Biochemist: What surface of the target does the binder cover?

Structural biologist: Mostly a face of beta strands, mixing hydrophobic and charged side chains, with adjoining loops. The target is a DUF1573 domain-containing protein from Pedobacter, and the binder is a nanobody. All structures and binding effects here are computed, not measured.

Biochemist: Numbering runs sequentially along each chain, without an antibody scheme. The target is: MKNKFIYFALLSLIYYSCKPIRKPILNVNHLVYDFKSIGKQDSVAGEFLIRNSGNDDLIIENIAPSCSCTIIGFEKKAIPPGKSALVKFVYKPVPAYDTGKVLKEIVLQANTEERLYVLKIIGSVY

The starting nanobody is: EVQLVESGGGLVQAGESLRLSCAASGSTSSISVTGWYRQPPGKQREGVAAIFSNGATIYAESVKGRFAISKANAKNTVYLQMNSLRPEDTAVYYCKVWGEEEDYWGQGTQVTVSS

Modelled complex:
Amino acid sequence: MKNKFIYFALLSLIYYSCKPIRKPILNVNHLVYDFKSIGKQDSVAGEFLIRNSGNDDLIIENIAPSCSCTIIGFEKKAIPPGKSALVKFVYKPVPAYDTGKVLKEIVLQANTEERLYVLKIIGSVY
Amino acid sequence: EVQLVESGGGLVQAGESLRLSCAASGSTSSISVTGWYRQPPGKQREGVAAIFSNGATIYAESVKGRFAISKANAKNTVYLQMNSLRPEDTAVYYCKVWGEEEDYWGQGTQVTVSS
């Protein structure tokens, strides 16, 4: 009788001390966007899906492309746990530089343990 | 595989400068972005600066204007020039490389800024 009561009290104390760590977790549906092939006068529009799989708000604190040839569209507000947001982009080749295979990067800075994330836009320009 | 070796850390007084180096070896042709992180005492690791494959750069707001990231492709080495150092810049500084398939971390180098 008394021993069972002590076990319940001990379990309650253990339960109270085991609180989950509050942190955002950033997941991306794909790290690489491959536009395959476009002409020098074309442009490509695409997107990356950012999901917060953590248990605290995800904040994208900074986002920058590797060159001005890539325009970023992103609504800068907190992403609640379990929710998603889009990083939209438009890439337009610079005819003097972008011929053949190209690689453009987008760097995200977030309030996660990883902090920096690299997204890649690849393809060929003819 | 990529191996990273940081160097250049040390003890300095506030207002002084340090230059950190991150030398990469192995399969370095697969590197797309290289960055510097730091972990202050008792705090989470935070991103400081990154350099893109084409040489473009991005900085955390707290270091913008004081720190400069650069690279020497012939040496497979990335540098972090840290000027006007403050006590709050005290941390272990880590180099990170984003490769095509895997990311790689250096061992870290201690920077201590005394007032």

Each round mutates the incumbent, the best design so far. What comes of S32T/G99L, in CDR1 and CDR3?

Structural biologist: Predicted affinity is essentially unchanged, so the starting design stays. Ser32 lies against the target's Leu103, whereas Thr32 hydrogen-bonds to its Glu105. Leu99 keeps glycine's hydrogen bond to target Lys120, which uses the binder's backbone.

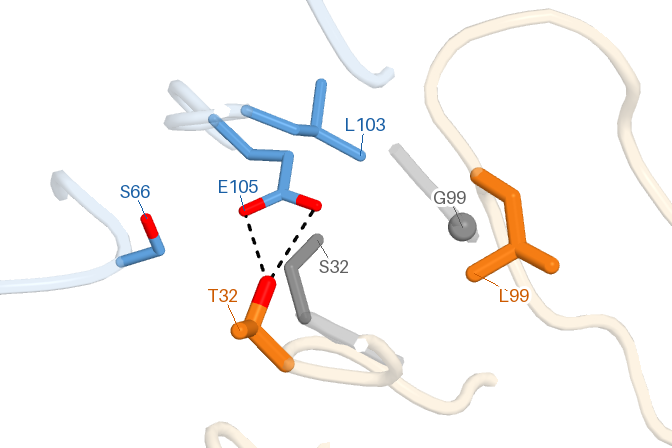
S32T/G99L near target Ser66, Leu103 and Glu105, with the old binder laid onto the new pose, old side chains gray, new ones orange and target residues blue. Only one of the repeated predictions is pictured each time, with dashes for its possible hydrogen bonds; the description keeps to bonds found in a majority of the models.

Biochemist: And S53D/I58L in CDR2, with D103V in CDR3?

Structural biologist: That scores below the incumbent, with no reliable pose. Ser53 originally hydrogen-bonds to target Glu105, which might repel an aspartate, and Ile58 rests on target Asn62 and Val107. The binder's Asp103 has no consistent contact. No single mutation can be blamed.

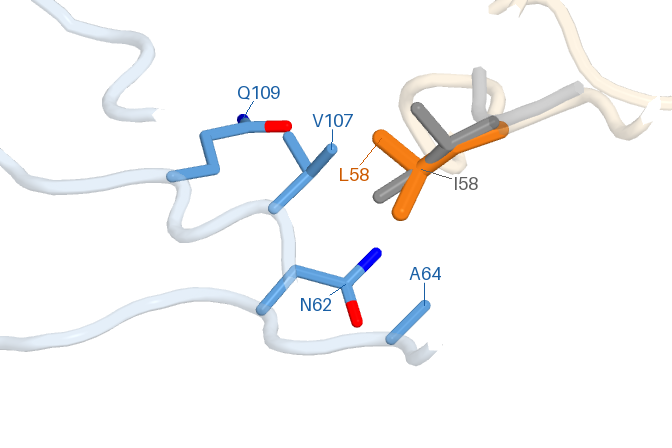
I58L with target Asn62, Ala64, Val107 and Gln109.

Biochemist: What about S32A/V33L/I58T?

Structural biologist: It is a poorer predicted binder, and its placement is uncertain. Alanine removes a hydroxyl near target Leu103, leucine adds bulk where Val33 meets target Glu105 and Val118, and threonine offers target Val107 less hydrophobic surface. Any could contribute.

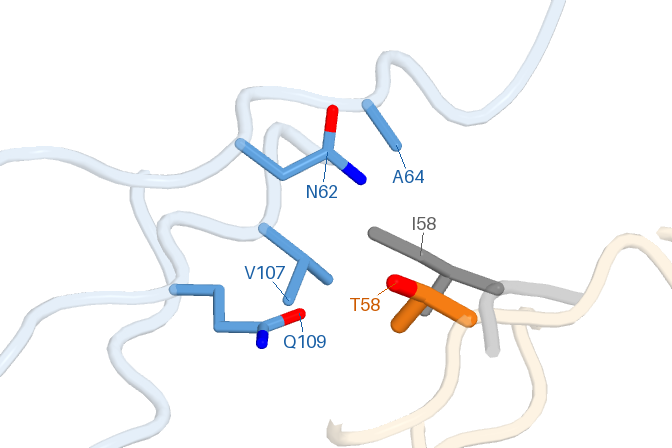
I58T beside target Asn62, Ala64, Val107 and Gln109.

Biochemist: How does F52M/K96Y fare?

Structural biologist: Predicted affinity decreases sharply, and no dependable pose emerges. Phe52 in CDR2 spans target Ala64, Pro65, Ser66, Glu105 and Val107, and flexible methionine may cover them poorly. Lys96 has no steady target contact, but replacing it could disturb CDR3.

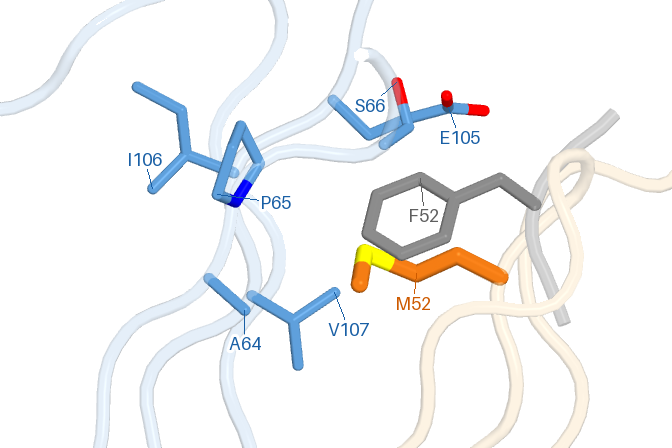
F52M among target Ala64, Pro65, Ser66, Glu105 and Val107.

Biochemist: And F52L/Y59F, both in CDR2?

Structural biologist: This scores far above the incumbent and replaces it. Leu52 keeps target Ala64, Ser66 and Val107 while leaving Pro65 and Glu105, so a compact hydrophobe may suit this patch. Phe59 makes a backbone hydrogen bond to target Gln109, which Tyr59 only grazes. Framework Tyr37 also gains a hydrogen bond to target Glu114.

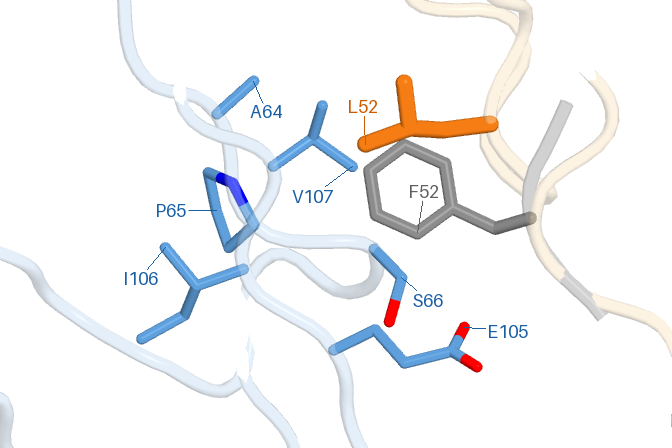
F52L among target Ala64, Pro65, Ser66, Glu105 and Val107.

Biochemist: What does S32G/G99T/E100Y do?

Structural biologist: Predicted affinity increases greatly, and all three carry forward. Glu100 leans on target Leu103, while Tyr100 spreads over Lys101, Val102 and Ile122, plausibly burying more nonpolar surface. Thr99 retains the backbone bond to target Lys120, which the binder's Trp98 now touches too. Gly32 gives up serine's current hydrogen bond to target Glu105, and Tyr37 loses Glu114. The credit cannot be divided.

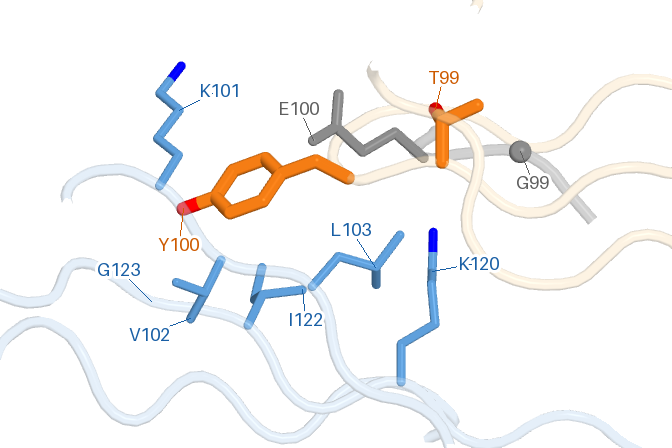
E100Y/G99T with target Lys101, Val102, Leu103, Lys120 and Ile122.

Biochemist: Then G32D/Y100L?

Structural biologist: Predicted affinity decreases. Asp32 brings a negative charge close to target Glu105, probably causing repulsion. Leu100 keeps target Lys101 and Ile122 but trades Val102 for Leu103, and the salt bridge from binder Glu101 to target Lys101 disappears.

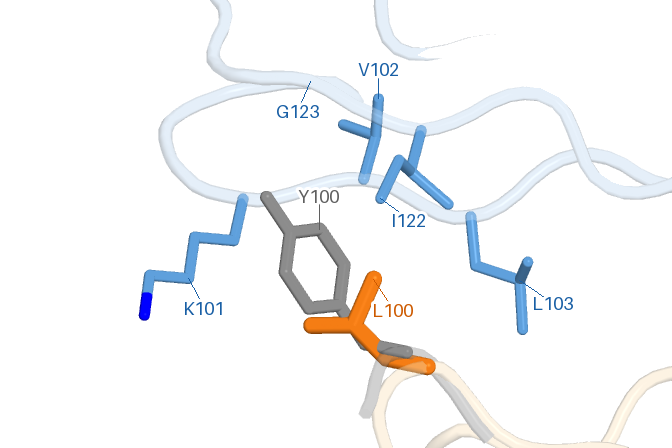
Y100L with target Lys101, Val102, Leu103 and Ile122.

Biochemist: How about L52I/D103E?

Structural biologist: The pair scores below the incumbent. Ile52 keeps most of leucine's contacts but misses target Pro65, which Leu52 reaches in the incumbent. The binder's Asp103 by now forms a salt bridge with target Lys120, and glutamate loses it, suggesting that length matters as well as charge.

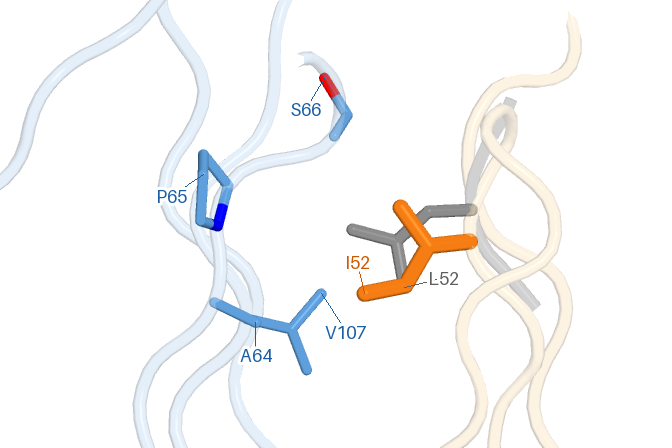
L52I against target Ala64, Pro65, Ser66 and Val107.

Biochemist: And L52Y/N54I/W98A?

Structural biologist: That makes a poorer predicted binder. Tyr52 adds a hydrogen bond to the backbone of target Ala64, but Ile54 only skims Ser66, where asparagine sits snugly. Ala98 hardly reaches target Val118 and Lys120, probably leaving a gap where tryptophan's broad ring lies. Tyr37 also loses its bond to target Leu116.

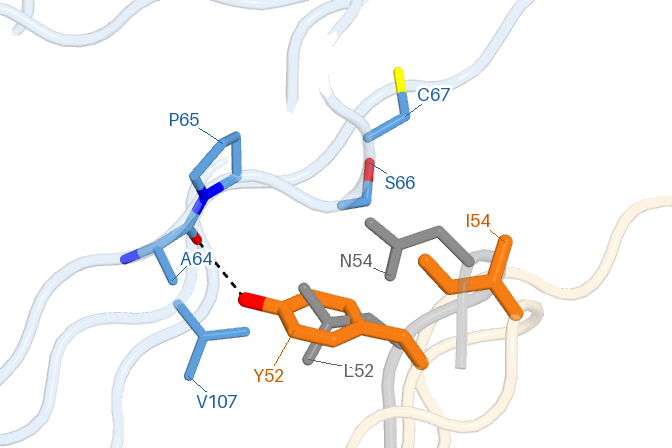
L52Y/N54I near target Ala64, Pro65, Ser66 and Val107.

Biochemist: What happens with S53P/F59Y?

Structural biologist: It is a better predicted binder and becomes the incumbent. Pro53 settles against target Ser66, which serine only brushes, and may stiffen CDR2. Position 59 returns to tyrosine with its backbone bond to target Gln109 intact. That points toward the proline, without isolating it.

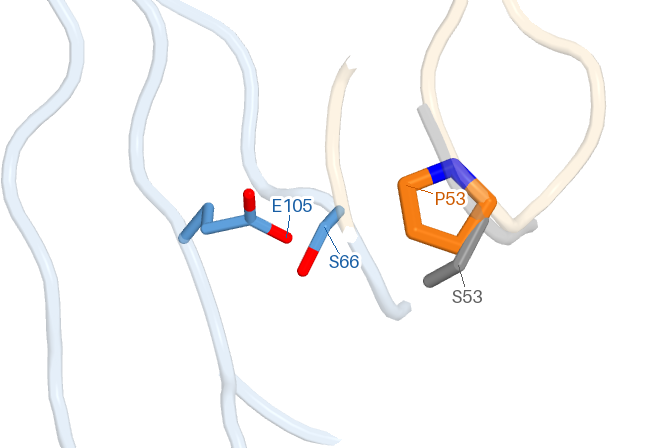
S53P near target Ser66 and Glu105.

Biochemist: And G32T/D103E?

Structural biologist: Predicted affinity decreases steeply. Thr32 touches target Leu103 and hydrogen-bonds to Glu105, unlike glycine, but the neighboring Val33 loses its backbone bond to Glu105. The binder's Glu103 again fails to bridge to target Lys120. Those losses may outweigh the added contacts.

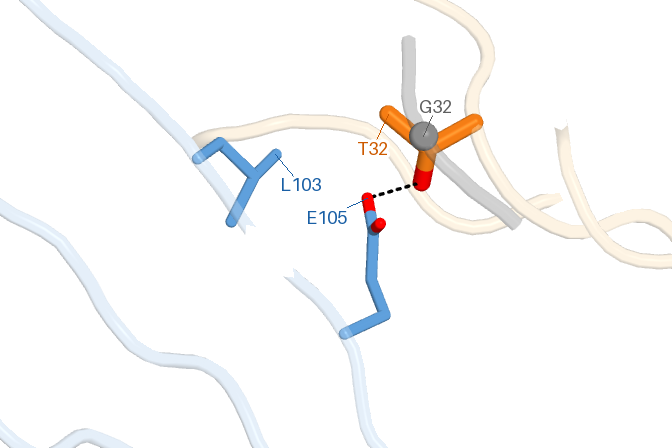
G32T beside target Leu103 and Glu105.

Biochemist: What of A50V/Y100S?

Structural biologist: It scores about level, so the incumbent stays. Val50 in CDR2, like alanine, scarcely meets the target. Ser100 keeps target Lys101 but abandons Val102, Ile122 and Gly123, while binder Glu101 gains a backbone bond to target Lys120. That may compensate, and the ring appears not to be essential.

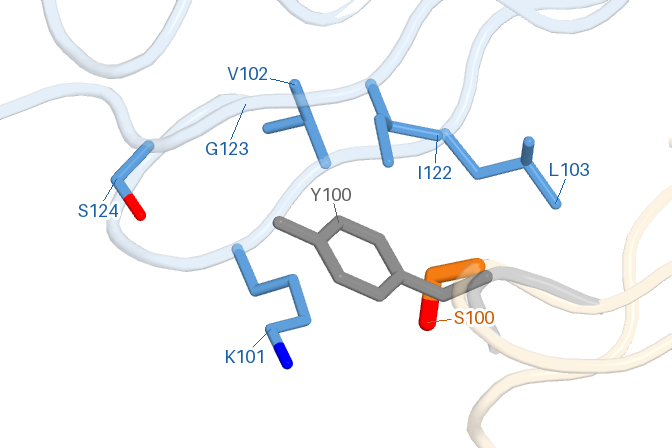
Y100S with target Lys101, Val102, Ile122 and Gly123.

Biochemist: And N54D/I58M?

Structural biologist: Predicted affinity holds roughly steady, and neither is kept. Asp54 loses asparagine's hydrogen bond to the backbone of target Ser66. Met58 remains on target Val107 and exchanges Gln109 for Asn62 and Ala64. Either the effects cancel or both positions are tolerant.

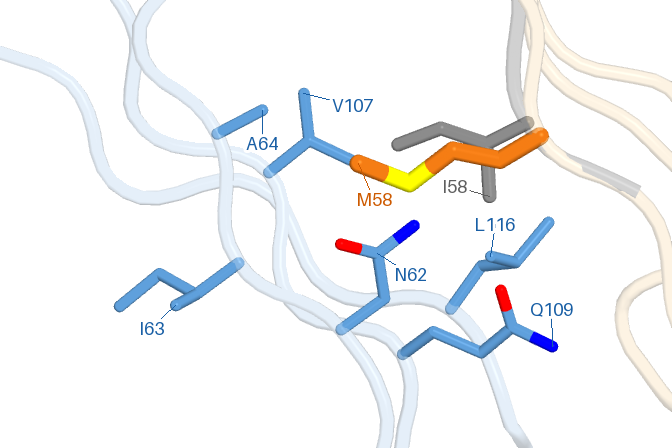
I58M with target Asn62, Ala64, Val107 and Gln109.

Biochemist: How does V33R/I58L/W98Y do?

Structural biologist: It scores far below the incumbent and cannot be placed with confidence. Val33 nestles against target Glu105, Val107 and Val118, a largely hydrophobic spot that may not accommodate long, charged arginine. The other mutations alter side chains resting on target Val107 and Val118, so the cause stays open.

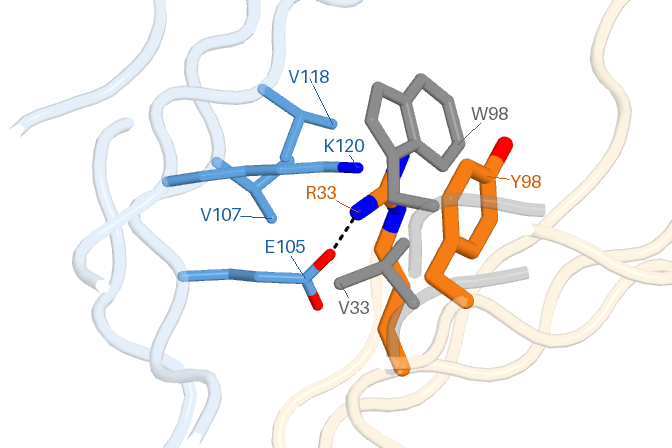
V33R/W98Y with target Glu105, Val107, Val118 and Lys120.

Biochemist: And V33Y/W98Y?

Structural biologist: Predicted affinity decreases. Tyr33 keeps the backbone bond to target Glu105 and contact with Val107 and Val118, though it no longer packs against Glu105. Tyr98 covers target Val118 and Lys120 as tryptophan does. Such similar contacts leave the drop largely unexplained.

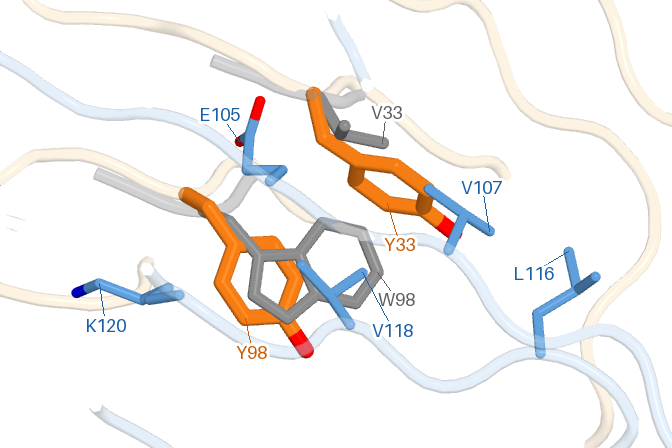
V33Y/W98Y with target Glu105, Val107, Val118 and Lys120.

Biochemist: What about Y59D/T99D?

Structural biologist: This is a poorer predicted binder. Both aspartates preserve the backbone bonds, to target Gln109 and Lys120 respectively, and the only contact lost is binder Tyr100 with target Gly123. Shedding water from new carboxylates could be costly, but the contacts do not establish that.

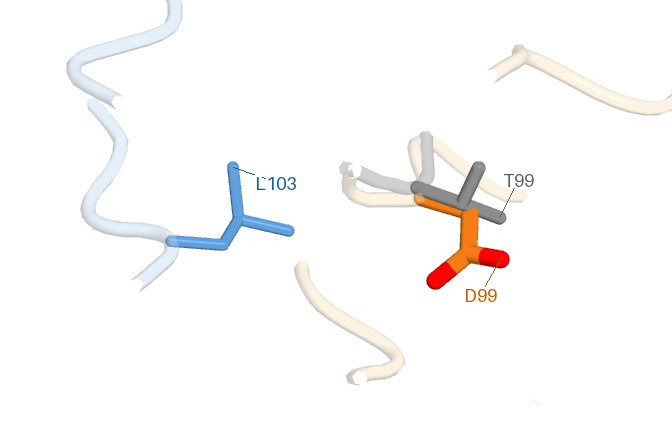
T99D near target Leu103.

Biochemist: And G32Y/W98E?

Structural biologist: The design scores far below the incumbent, with no trustworthy pose. Tyrosine could crowd target Leu103 and Glu105, which glycine just skirts. Glu98 might pair with target Lys120, but it removes the hydrophobic cover over Val118.

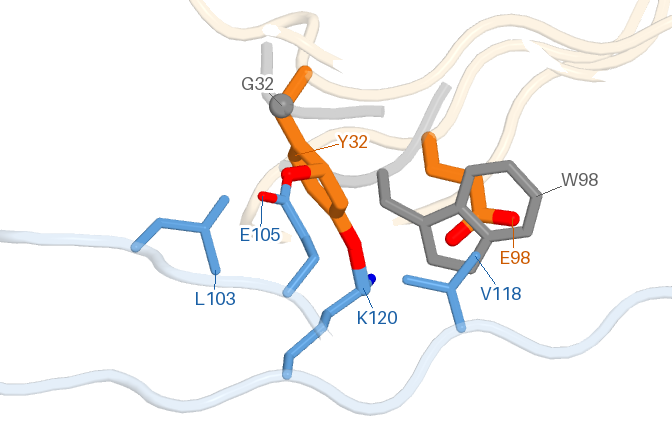
W98E/G32Y with target Leu103, Glu105, Val118 and Lys120.

Biochemist: What comes of G32P/Y100E?

Structural biologist: Predicted affinity decreases greatly. Glu100 forms a salt bridge with target Lys101 but leaves Val102 and Gly123. Pro32 makes no lasting contact and may distort CDR1, since Val33 loses target Val118 and its backbone bond to Glu105. Framework Gly47 also loses its backbone bond with target Glu114.

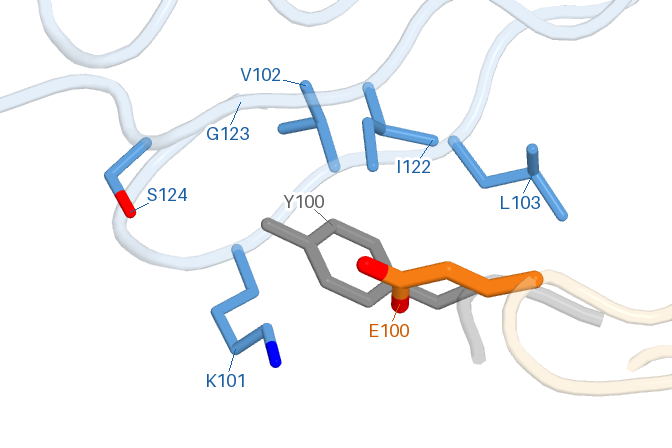
Y100E with target Lys101, Val102, Leu103, Ile122 and Gly123.

Biochemist: Which design leads overall?

Structural biologist: The incumbent from the S53P/F59Y round, a far better predicted binder than the start, with a confidently modelled interface. It carries S32G/F52L/S53P/G99T/E100Y, and its sequence is: EVQLVESGGGLVQAGESLRLSCAASGSTSSIGVTGWYRQPPGKQREGVAAILPNGATIYAESVKGRFAISKANAKNTVYLQMNSLRPEDTAVYYCKVWTYEEDYWGQGTQVTVSS

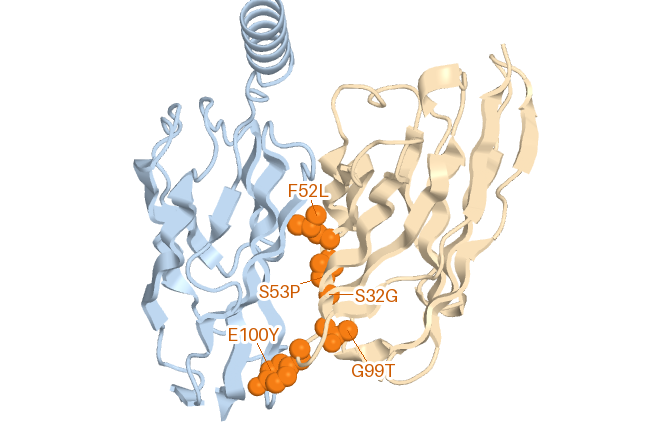
The final complex, with the target pale blue, the binder pale orange and side chains that differ from the start as orange spheres.

Biochemist: So what does this target want from a binder?

Structural biologist: The predictions favor hydrophobic cover for its strands: compact Val33 on target Val107 and Val118, Leu52 and Ile58 on Val107, and broad Trp98 on Val118 and Lys120. Binder Tyr100 covers the patch around target Ile122, though serine passes alongside A50V. Pro53 and Asn54 fit against target Ser66.

Around that core, they favor backbone hydrogen bonds from binder Val33, Gly47, Tyr59 and Thr99 to target Glu105, Glu114, Gln109 and Lys120 respectively, plus framework Tyr37 bonding to the backbone of target Leu116. Acids suit binder positions 101 and 103, facing target Lys101 and Lys120, with aspartate preferred at 103.

They favor glycine at binder position 32 and disfavor charge, bulk or proline there, larger residues at 33, and replacing Trp98. Since every round combines mutations, these preferences remain inferences.